The starting design is an antibody Fv that sits on a cystatin domain-containing protein from Poeciliinae, holding it almost entirely through the heavy chain.

Target: MYILLFFLFYYFFYLNGWTEKRPESKDVQKAAQYAVEMFNKKAKNKVFFKLISITSAKSKVTNRINFKIIAILRSTICPKMKTIDLRNCILGKEQLKCQFVVTLDPGNSKYYLKSKKCHKVAKKG

Starting design: VH: QVQLVQSGAEVKKPGASVKVSCKAFGYTFDDNAVHWVRQAPGQGLEWVGWIIPLGGYTNYAQKFQGRVTMTRDTSISTAYMELSRLRSDDTAVYYCARHKSYVPGLGIWGQGTMVTVSS VL: DIQMTQSPSSVSASVGDRVTIACRASESVGDYLNWYQQRPGKAPQLLIYAAKPASSGVPSRFSGSGSGTDFTLTINSLQPEDFATYYCQQSRSSPSTFGGGTKLEIK

Structure prediction before any mutation:
Amino acid sequence: MYILLFFLFYYFFYLNGWTEKRPESKDVQKAAQYAVEMFNKKAKNKVFFKLISITSAKSKVTNRINFKIIAILRSTICPKMKTIDLRNCILGKEQLKCQFVVTLDPGNSKYYLKSKKCHKVAKKG
Amino acid sequence: QVQLVQSGAEVKKPGASVKVSCKAFGYTFDDNAVHWVRQAPGQGLEWVGWIIPLGGYTNYAQKFQGRVTMTRDTSISTAYMELSRLRSDDTAVYYCARHKSYVPGLGIWGQGTMVTVSS
Amino acid sequence: DIQMTQSPSSVSASVGDRVTIACRASESVGDYLNWYQQRPGKAPQLLIYAAKPASSGVPSRFSGSGSGTDFTLTINSLQPEDFATYYCQQSRSSPSTFGGGTKLEIK
Repeated sequence: MYILLFFLFYYFFYLNGWTEKRPESKDVQKAAQYAVEMFNKKAKNKVFFKLISITSAKSKVTNRINFKIIAILRSTICPKMKTIDLRNCILGKEQLKCQFVVTLDPGNSKYYLKSKKCHKVAKKG
Repeated sequence: QVQLVQSGAEVKKPGASVKVSCKAFGYTFDDNAVHWVRQAPGQGLEWVGWIIPLGGYTNYAQKFQGRVTMTRDTSISTAYMELSRLRSDDTAVYYCARHKSYVPGLGIWGQGTMVTVSS
Repeated sequence: DIQMTQSPSSVSASVGDRVTIACRASESVGDYLNWYQQRPGKAPQLLIYAAKPASSGVPSRFSGSGSGTDFTLTINSLQPEDFATYYCQQSRSSPSTFGGGTKLEIK
């Protein structure tokens, strides 16, 4: 039985201070939406990307609230220069798997995107 | 108008617990941290900790770790600070406070709650 | 913990005077330094945030300066309502810490 491996994983996870979070929780959803907004503000992509799903989320409390979020984003056909409302944008071809680190500063209530790491992934629709 | 309104004064004996409330008005309560700061009579200000209502995340000064618990009820936009195993040197005015929009620092303060611990 | 040392602990001054209050951090806090005014029997009020900018509604006679470890609050042309206690606060590191206060009294 892998009881010792379970305790080693639990111990390592606990020492790092990260706590698993349900993807559907309001705090995770808000942090993820912020991360996607910041992702879309960068000049690199010409179209808007939508948040499709959150596959995992963790939080860590320091002098700030830190979120580590793994998410699936998908392109839309909506050009960033001409689009006002994303809700009706038709999804495009490109799918990304992204790791976001988002912080919330309790001293000013501002969110910050500390890092993003995104890779193209195969779409199986 | 953004306001923080605190519960009334409390008199407690040593060893008891006290729970102070802080009701928020006029803003989105969720991701705005509520800080707790106390001031003993004739003394300066001492930071106790903060809570972020969305998710209930907390951070306490080490001095209070194990005796303070900060909670909230988002349905009534109220934060709470509970301090247990009270001692006479916990006698103080307890303030809740938060930042103003887009400005760091504690720009909005409750009126304070006097907690007196006496035998 | 970062220790905040204010000087002087009290000062006596007249209406119209210029007063400076110093605050020193035991280690660098960058610009994470705030100043508060507290009148007797009242909650503190934010005057200066991030070392220099004034909070909304704060009269122009209040100004902040400094960075890192050494900070100053200056009050030009004191008014009767300025007689109060002043506190600095670092908000860079947990726990956040306040200076011991400076009581400004009428001469």

All structures and outcomes here are computed predictions, not laboratory measurements. Numbering is sequential along each chain, and binder residues are marked heavy or light.

CDR-H2 covers the target's hydrophobic strand residues V61, I65, F67 and L104 and reaches its helix at K26, D27 and K30. CDR-H1 and CDR-H3 meet the target stretch from P106 to Y111. Each step is compared with the template, the best design so far.

Step 1 is heavy Y102F, at a CDR-H3 tyrosine resting against target K110. In the prediction, it appears to have no effect on binding. The phenylalanine lies against target S109 and K110, suggesting that the hydroxyl contributes little. The template keeps its tyrosine.

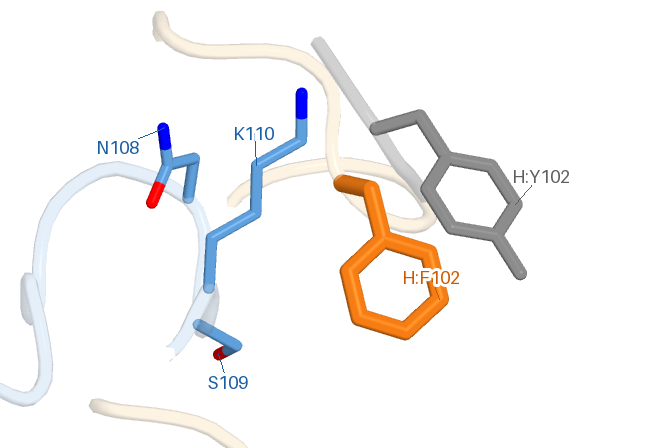
Heavy Y102F, with the old side chain gray, the new one orange and target N108, S109 and K110 blue. The close-ups each come from a single predicted structure, whose polar contacts are dashed; the description keeps to bonds found in a majority of the models.

Step 2 is heavy L54W+Y57Q, in CDR-H2. The leucine leans on the target helix, while the tyrosine hydrogen-bonds to target K21, D27 and S59 and covers V61, I65 and F67. Against the template, this variant is predicted to bind far more weakly. It finds no reliable placement, so its contacts cannot be read. Losing the tyrosine ring and crowding the helix are both plausible causes.

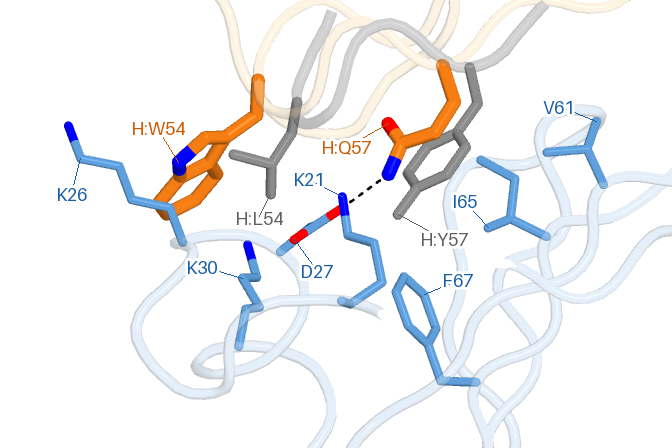
Heavy L54W+Y57Q beside target K21, K26, D27, K30, V61, I65 and F67.

Step 3, heavy L54R+Y57S, changes the same helix and strand contacts. The model reports greatly impaired binding, again without a dependable pose. Arginine would bring positive charge near target K26 and K30, and serine is too small to cover the strands, but the two effects cannot be separated.

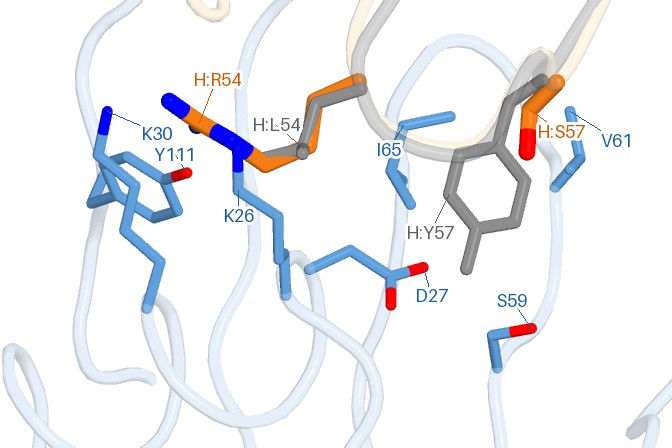
Heavy L54R+Y57S overlaid on the template's pose, near target K26, D27, K30, V61 and I65.

Step 4 is heavy H99Q. This CDR-H3 histidine lies along target G107, N108 and S109 and hydrogen-bonds to the serine. The replacement appears detrimental to predicted binding. Glutamine keeps that bond but packs only against target N108. Heavy P104 also picks up that asparagine, while heavy D31 loses its backbone bond to target S109. The flexible glutamine probably fits this loop less closely than the ring does.

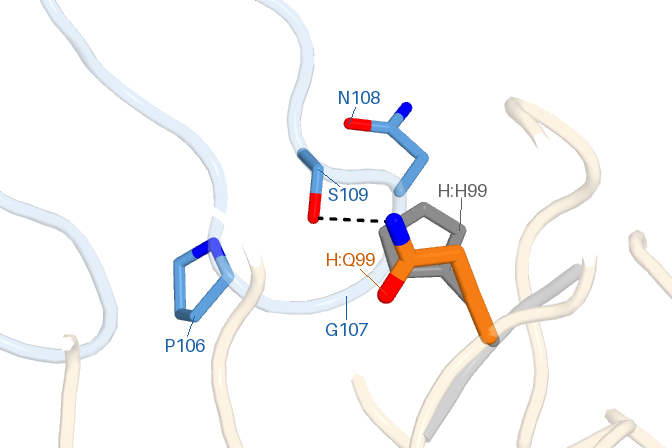
Heavy H99Q against target P106, G107, N108 and S109.

Step 5 is heavy V103T, at a CDR-H3 valine that only grazes target G107. The modelled complex is likely tighter than the template's, and the variant becomes the new template. Threonine brushes target G107 and N108, and light Y32 gains a hydrogen bond to target R64. A polar side chain of valine's shape may suit this edge of the interface, though such faint contacts explain little.

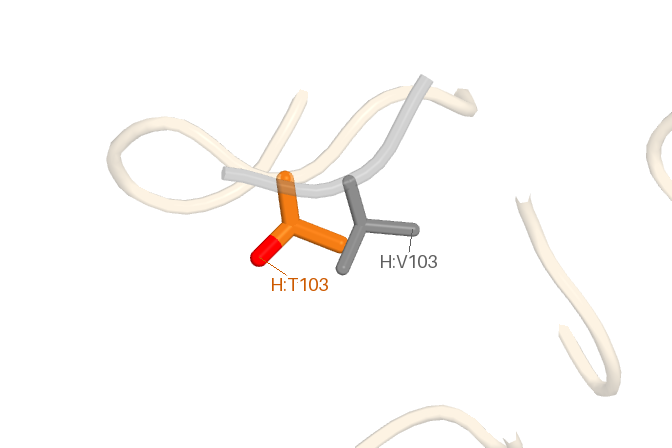
Heavy V103T, with no target residue near enough to draw.

Step 6 is heavy G105R + light R92W. The glycine, in CDR-H3, scarcely reaches target G107, and the arginine, in CDR-L3, bonds through its backbone to target N63. The pair appears to impair predicted binding severely, and no trustworthy pose emerges. There may be no room for a long side chain at the glycine, but the light-chain replacement could equally be responsible.

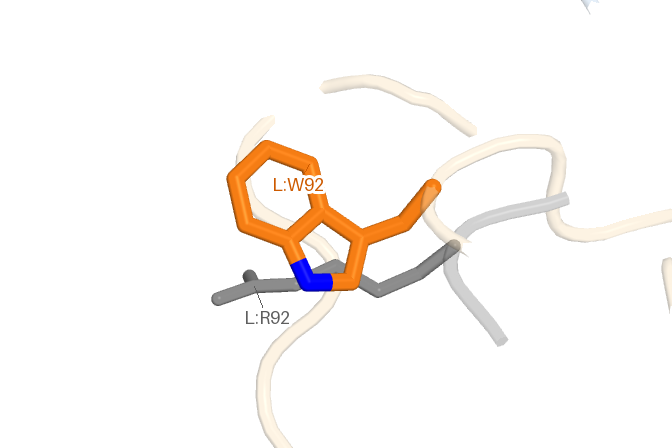
Light R92W overlaid on the template's pose, with no target residue near enough to draw.

Step 7, heavy Y57W+S101D, changes the tyrosine spanning the target's helix and strands, and a CDR-H3 serine that skims target N108. Compared with the template, the variant is expected to bind more weakly. Tryptophan keeps the hydrogen bond to target D27 but loses those to K21 and S59, along with the packing against F67. The aspartate finds no lasting partner. The larger ring may fit poorly, though the added charge could also matter.

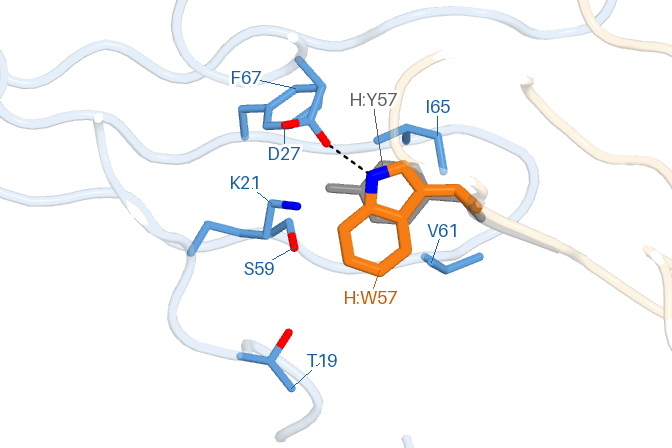
Heavy Y57W among target T19, K21, D27, S59, V61, I65 and F67.

Step 8, heavy H99N, returns to the histidine along target G107 to S109, which in this template bonds to both the backbone and the side chain of that serine. The model reports greatly improved binding, and the replacement is carried forward. Asparagine packs against target G107 and N108 and hydrogen-bonds to the N108 backbone and to S109. Heavy D30 gains a salt bridge to target K30, while the bonds from the heavy D31 backbone to target S109 and from light Y32 to target R64 disappear. Glutamine offers the same amide one carbon farther out and ranks below histidine, so reach is probably what matters.

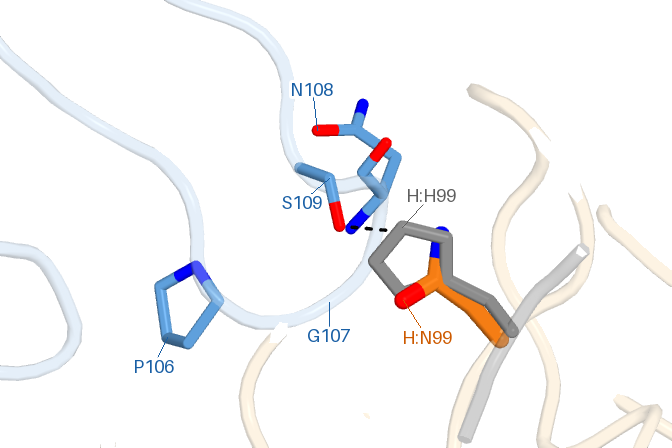
Heavy H99N against target P106, G107, N108 and S109.

Step 9 is heavy H35W+S101G. The CDR-H1 histidine bonds to the backbone of target P106, and the serine now has no stable contact. The pair appears beneficial to predicted binding, and both replacements join the template. Tryptophan preserves the bond and also packs against the proline, while glycine lightly touches target N108 and S109. An indole offers both a hydrogen-bond donor and a broad face for proline, and glycine may relax CDR-H3, so either could contribute.

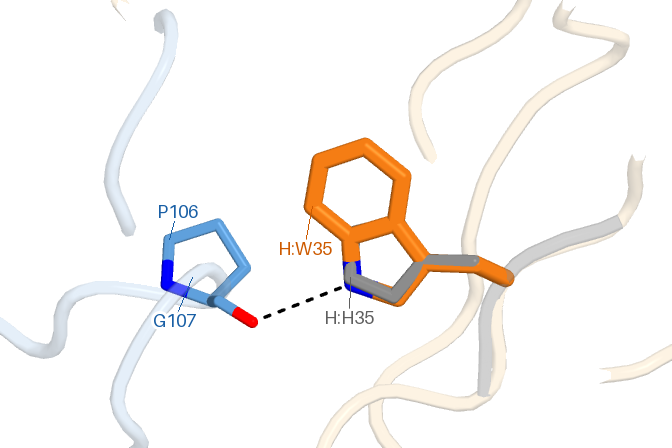
Heavy H35W beside target P106 and G107.

Step 10 is heavy D31Y+N32D, in CDR-H1. The original aspartate forms a salt bridge with target K30 and both bonds to and rests on target Y111, while the asparagine bonds to target S109. The computed complex is likely looser than the template's. Heavy D32 keeps the serine bond, but heavy Y31 merely lies against target K30, and the heavy D30 salt bridge goes too. Lost charge pairing is a reasonable explanation, although neither replacement is tested alone.

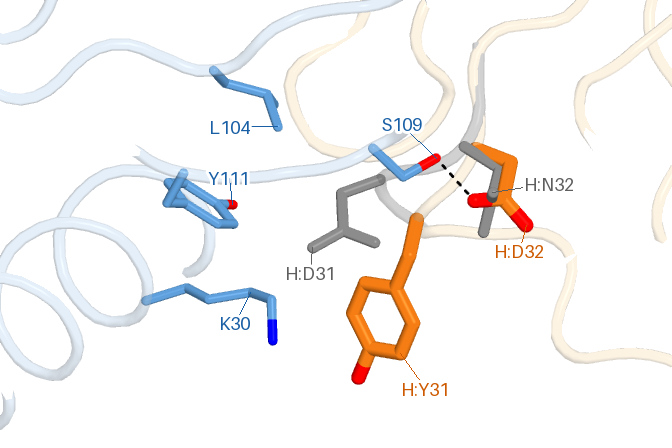
Heavy D31Y+N32D with target K30, L104, S109 and Y111.

Step 11 tries heavy Y102F on the current template, where the tyrosine contacts target S109 and K110. It appears to leave predicted binding unchanged and is not kept. Phenylalanine retains both contacts, so the hydroxyl again looks dispensable. Light Y32 regains its bond to target R64 without evident benefit.

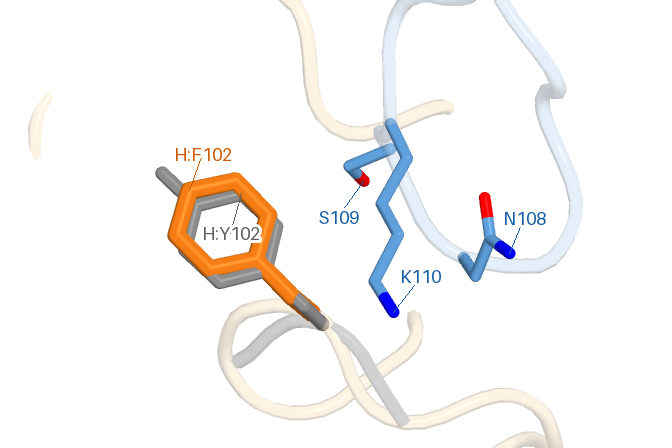
Heavy Y102F near target N108, S109 and K110.

Step 12 is heavy I52L, at a CDR-H2 isoleucine nestled against target I65 and L104. Variant and template are predicted to bind about equally, so isoleucine stays. Leucine makes the same hydrophobic contacts, as might be expected of an isomer. Heavy W50 gains contact with target V61, perhaps offsetting the loss of the heavy D30 salt bridge and of heavy D31's hold on target Y111.

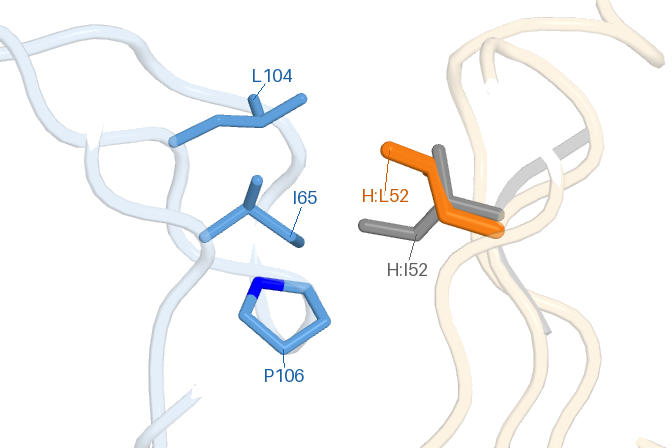
Heavy I52L with target I65, L104 and P106.

Step 13 is heavy A33M, at a CDR-H1 alanine that sits against target P106. The model reports sharply impaired binding. Methionine still touches the proline, but heavy D30 loses its bridge to target K30 and heavy D31 lets go of target Y111, while light Y32 picks up target D105 and G107. This pattern suggests that the longer side chain acts as a wedge, tilting the Fv away from its CDR-H1 contacts.

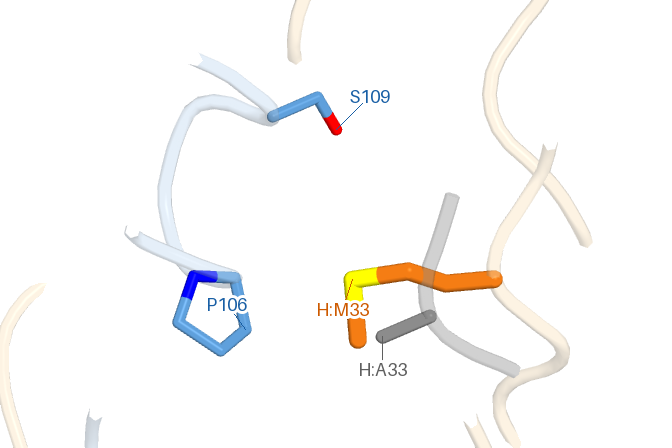
Heavy A33M beside target P106 and S109.

Step 14, heavy Y57F, removes the hydroxyl from the tyrosine that bonds to target K21, D27 and S59 and covers the strands. It appears inconsequential for predicted binding, and the template stands. Those hydrogen bonds vanish, yet the ring keeps all its packing, including target V61, I65 and F67. The ring's fit therefore seems to matter most, perhaps because water can satisfy the polar partners instead.

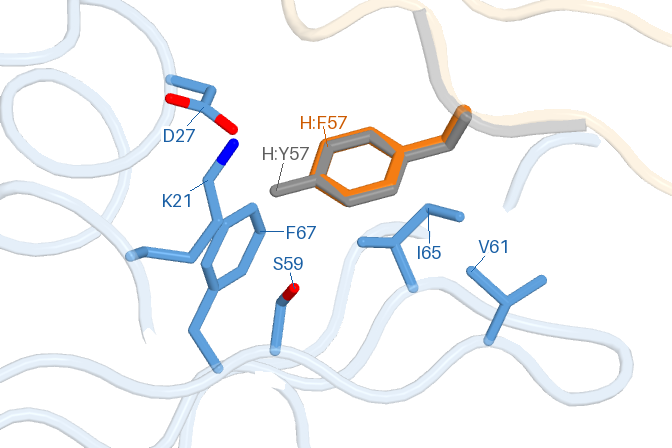
Heavy Y57F among target K21, D27, S59, V61, I65 and F67.

Step 15, heavy N99L, replaces the asparagine bonded to target S109 and the backbone of target N108. The modelled complex is likely looser than the template's. Leucine still fits against target G107 and N108 but cannot form either bond. Heavy N32 also loses target S109 and heavy A33 loses target P106, although light S94 now meets target N63. Since leucine is similar in shape, the site seems to need polarity as well as fit.

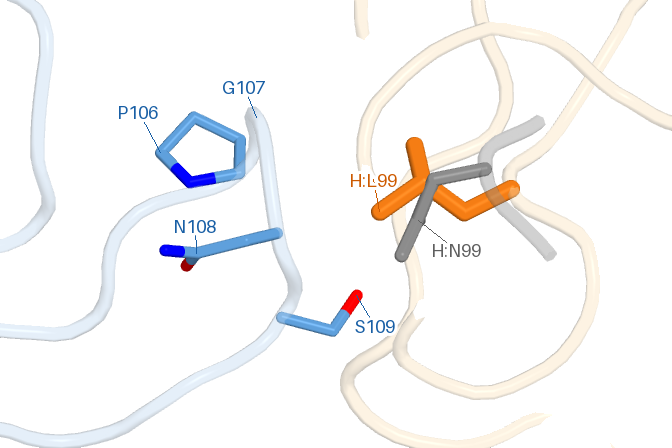
Heavy N99L against target P106, G107, N108 and S109.

Step 16, heavy Y57W+T58A, changes the strand-covering tyrosine and its neighbor, which just reaches target V61. The pair appears to impair predicted binding. Tryptophan extends to target T19 and bonds to D27, but again gives up target F67 and the bonds to K21 and S59. Alanine remains marginal, and heavy W50 adds contact with target N63. Both variants carrying heavy W57 fall behind, which points to ring shape without isolating it.

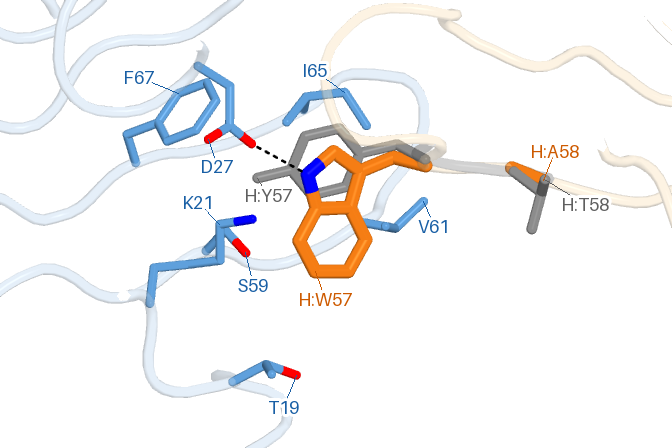
Heavy Y57W+T58A near target T19, K21, D27, S59, V61, I65 and F67.

Step 17 is heavy Y102E, at the tyrosine lying on target S109 and K110. Set against the template, the variant is predicted to bind about the same, and it is not adopted. Glutamate touches only the lysine and forms no salt bridge with it. The position seems tolerant, needing neither a ring nor a complementary charge.

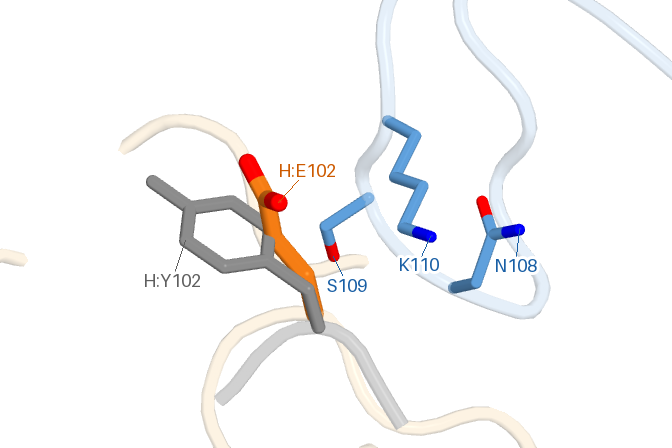
Heavy Y102E near target N108, S109 and K110.

The best design of the series carries heavy H35W+H99N+S101G+V103T. It ranks far above the start, and its interface is predicted with confidence.

Final design: VH: QVQLVQSGAEVKKPGASVKVSCKAFGYTFDDNAVWWVRQAPGQGLEWVGWIIPLGGYTNYAQKFQGRVTMTRDTSISTAYMELSRLRSDDTAVYYCARNKGYTPGLGIWGQGTMVTVSS VL: DIQMTQSPSSVSASVGDRVTIACRASESVGDYLNWYQQRPGKAPQLLIYAAKPASSGVPSRFSGSGSGTDFTLTINSLQPEDFATYYCQQSRSSPSTFGGGTKLEIK

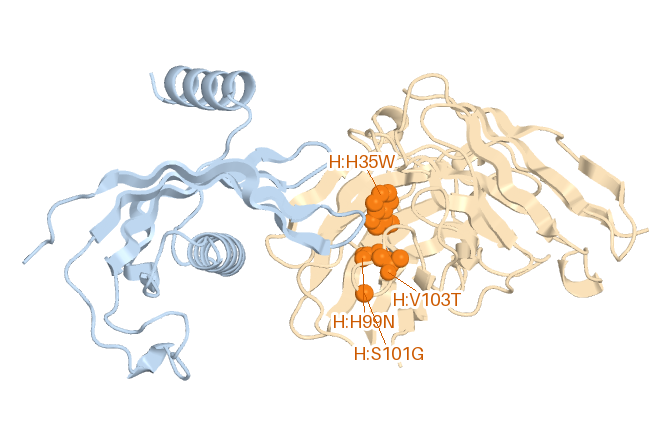
The final complex, with the target pale blue, the binder pale orange and side chains that differ from the start as orange spheres.

At the target's P106 to S109 stretch, the predictions favor a close, polar fit: a short amide at heavy 99 and a small residue at heavy 33. They also favor threonine at heavy 103 and, as a pair, tryptophan at heavy 35 with glycine at heavy 101. Over the target's strands they favor tyrosine or phenylalanine at heavy 57, supported by heavy W50 and by isoleucine or leucine at heavy 52. At the helix, the best design keeps heavy L54 and offers heavy D30 and D31 to target K30. Heavy 102 has latitude.

The predictions argue against bulk at heavy 33 and against a longer amide or a nonpolar side chain at heavy 99. With less certainty, because these replacements come in pairs, they also disfavor removing or enlarging the ring at heavy 57, moving the acid from heavy 31 to 32, and introducing large side chains at heavy 54, heavy 105 or light 92.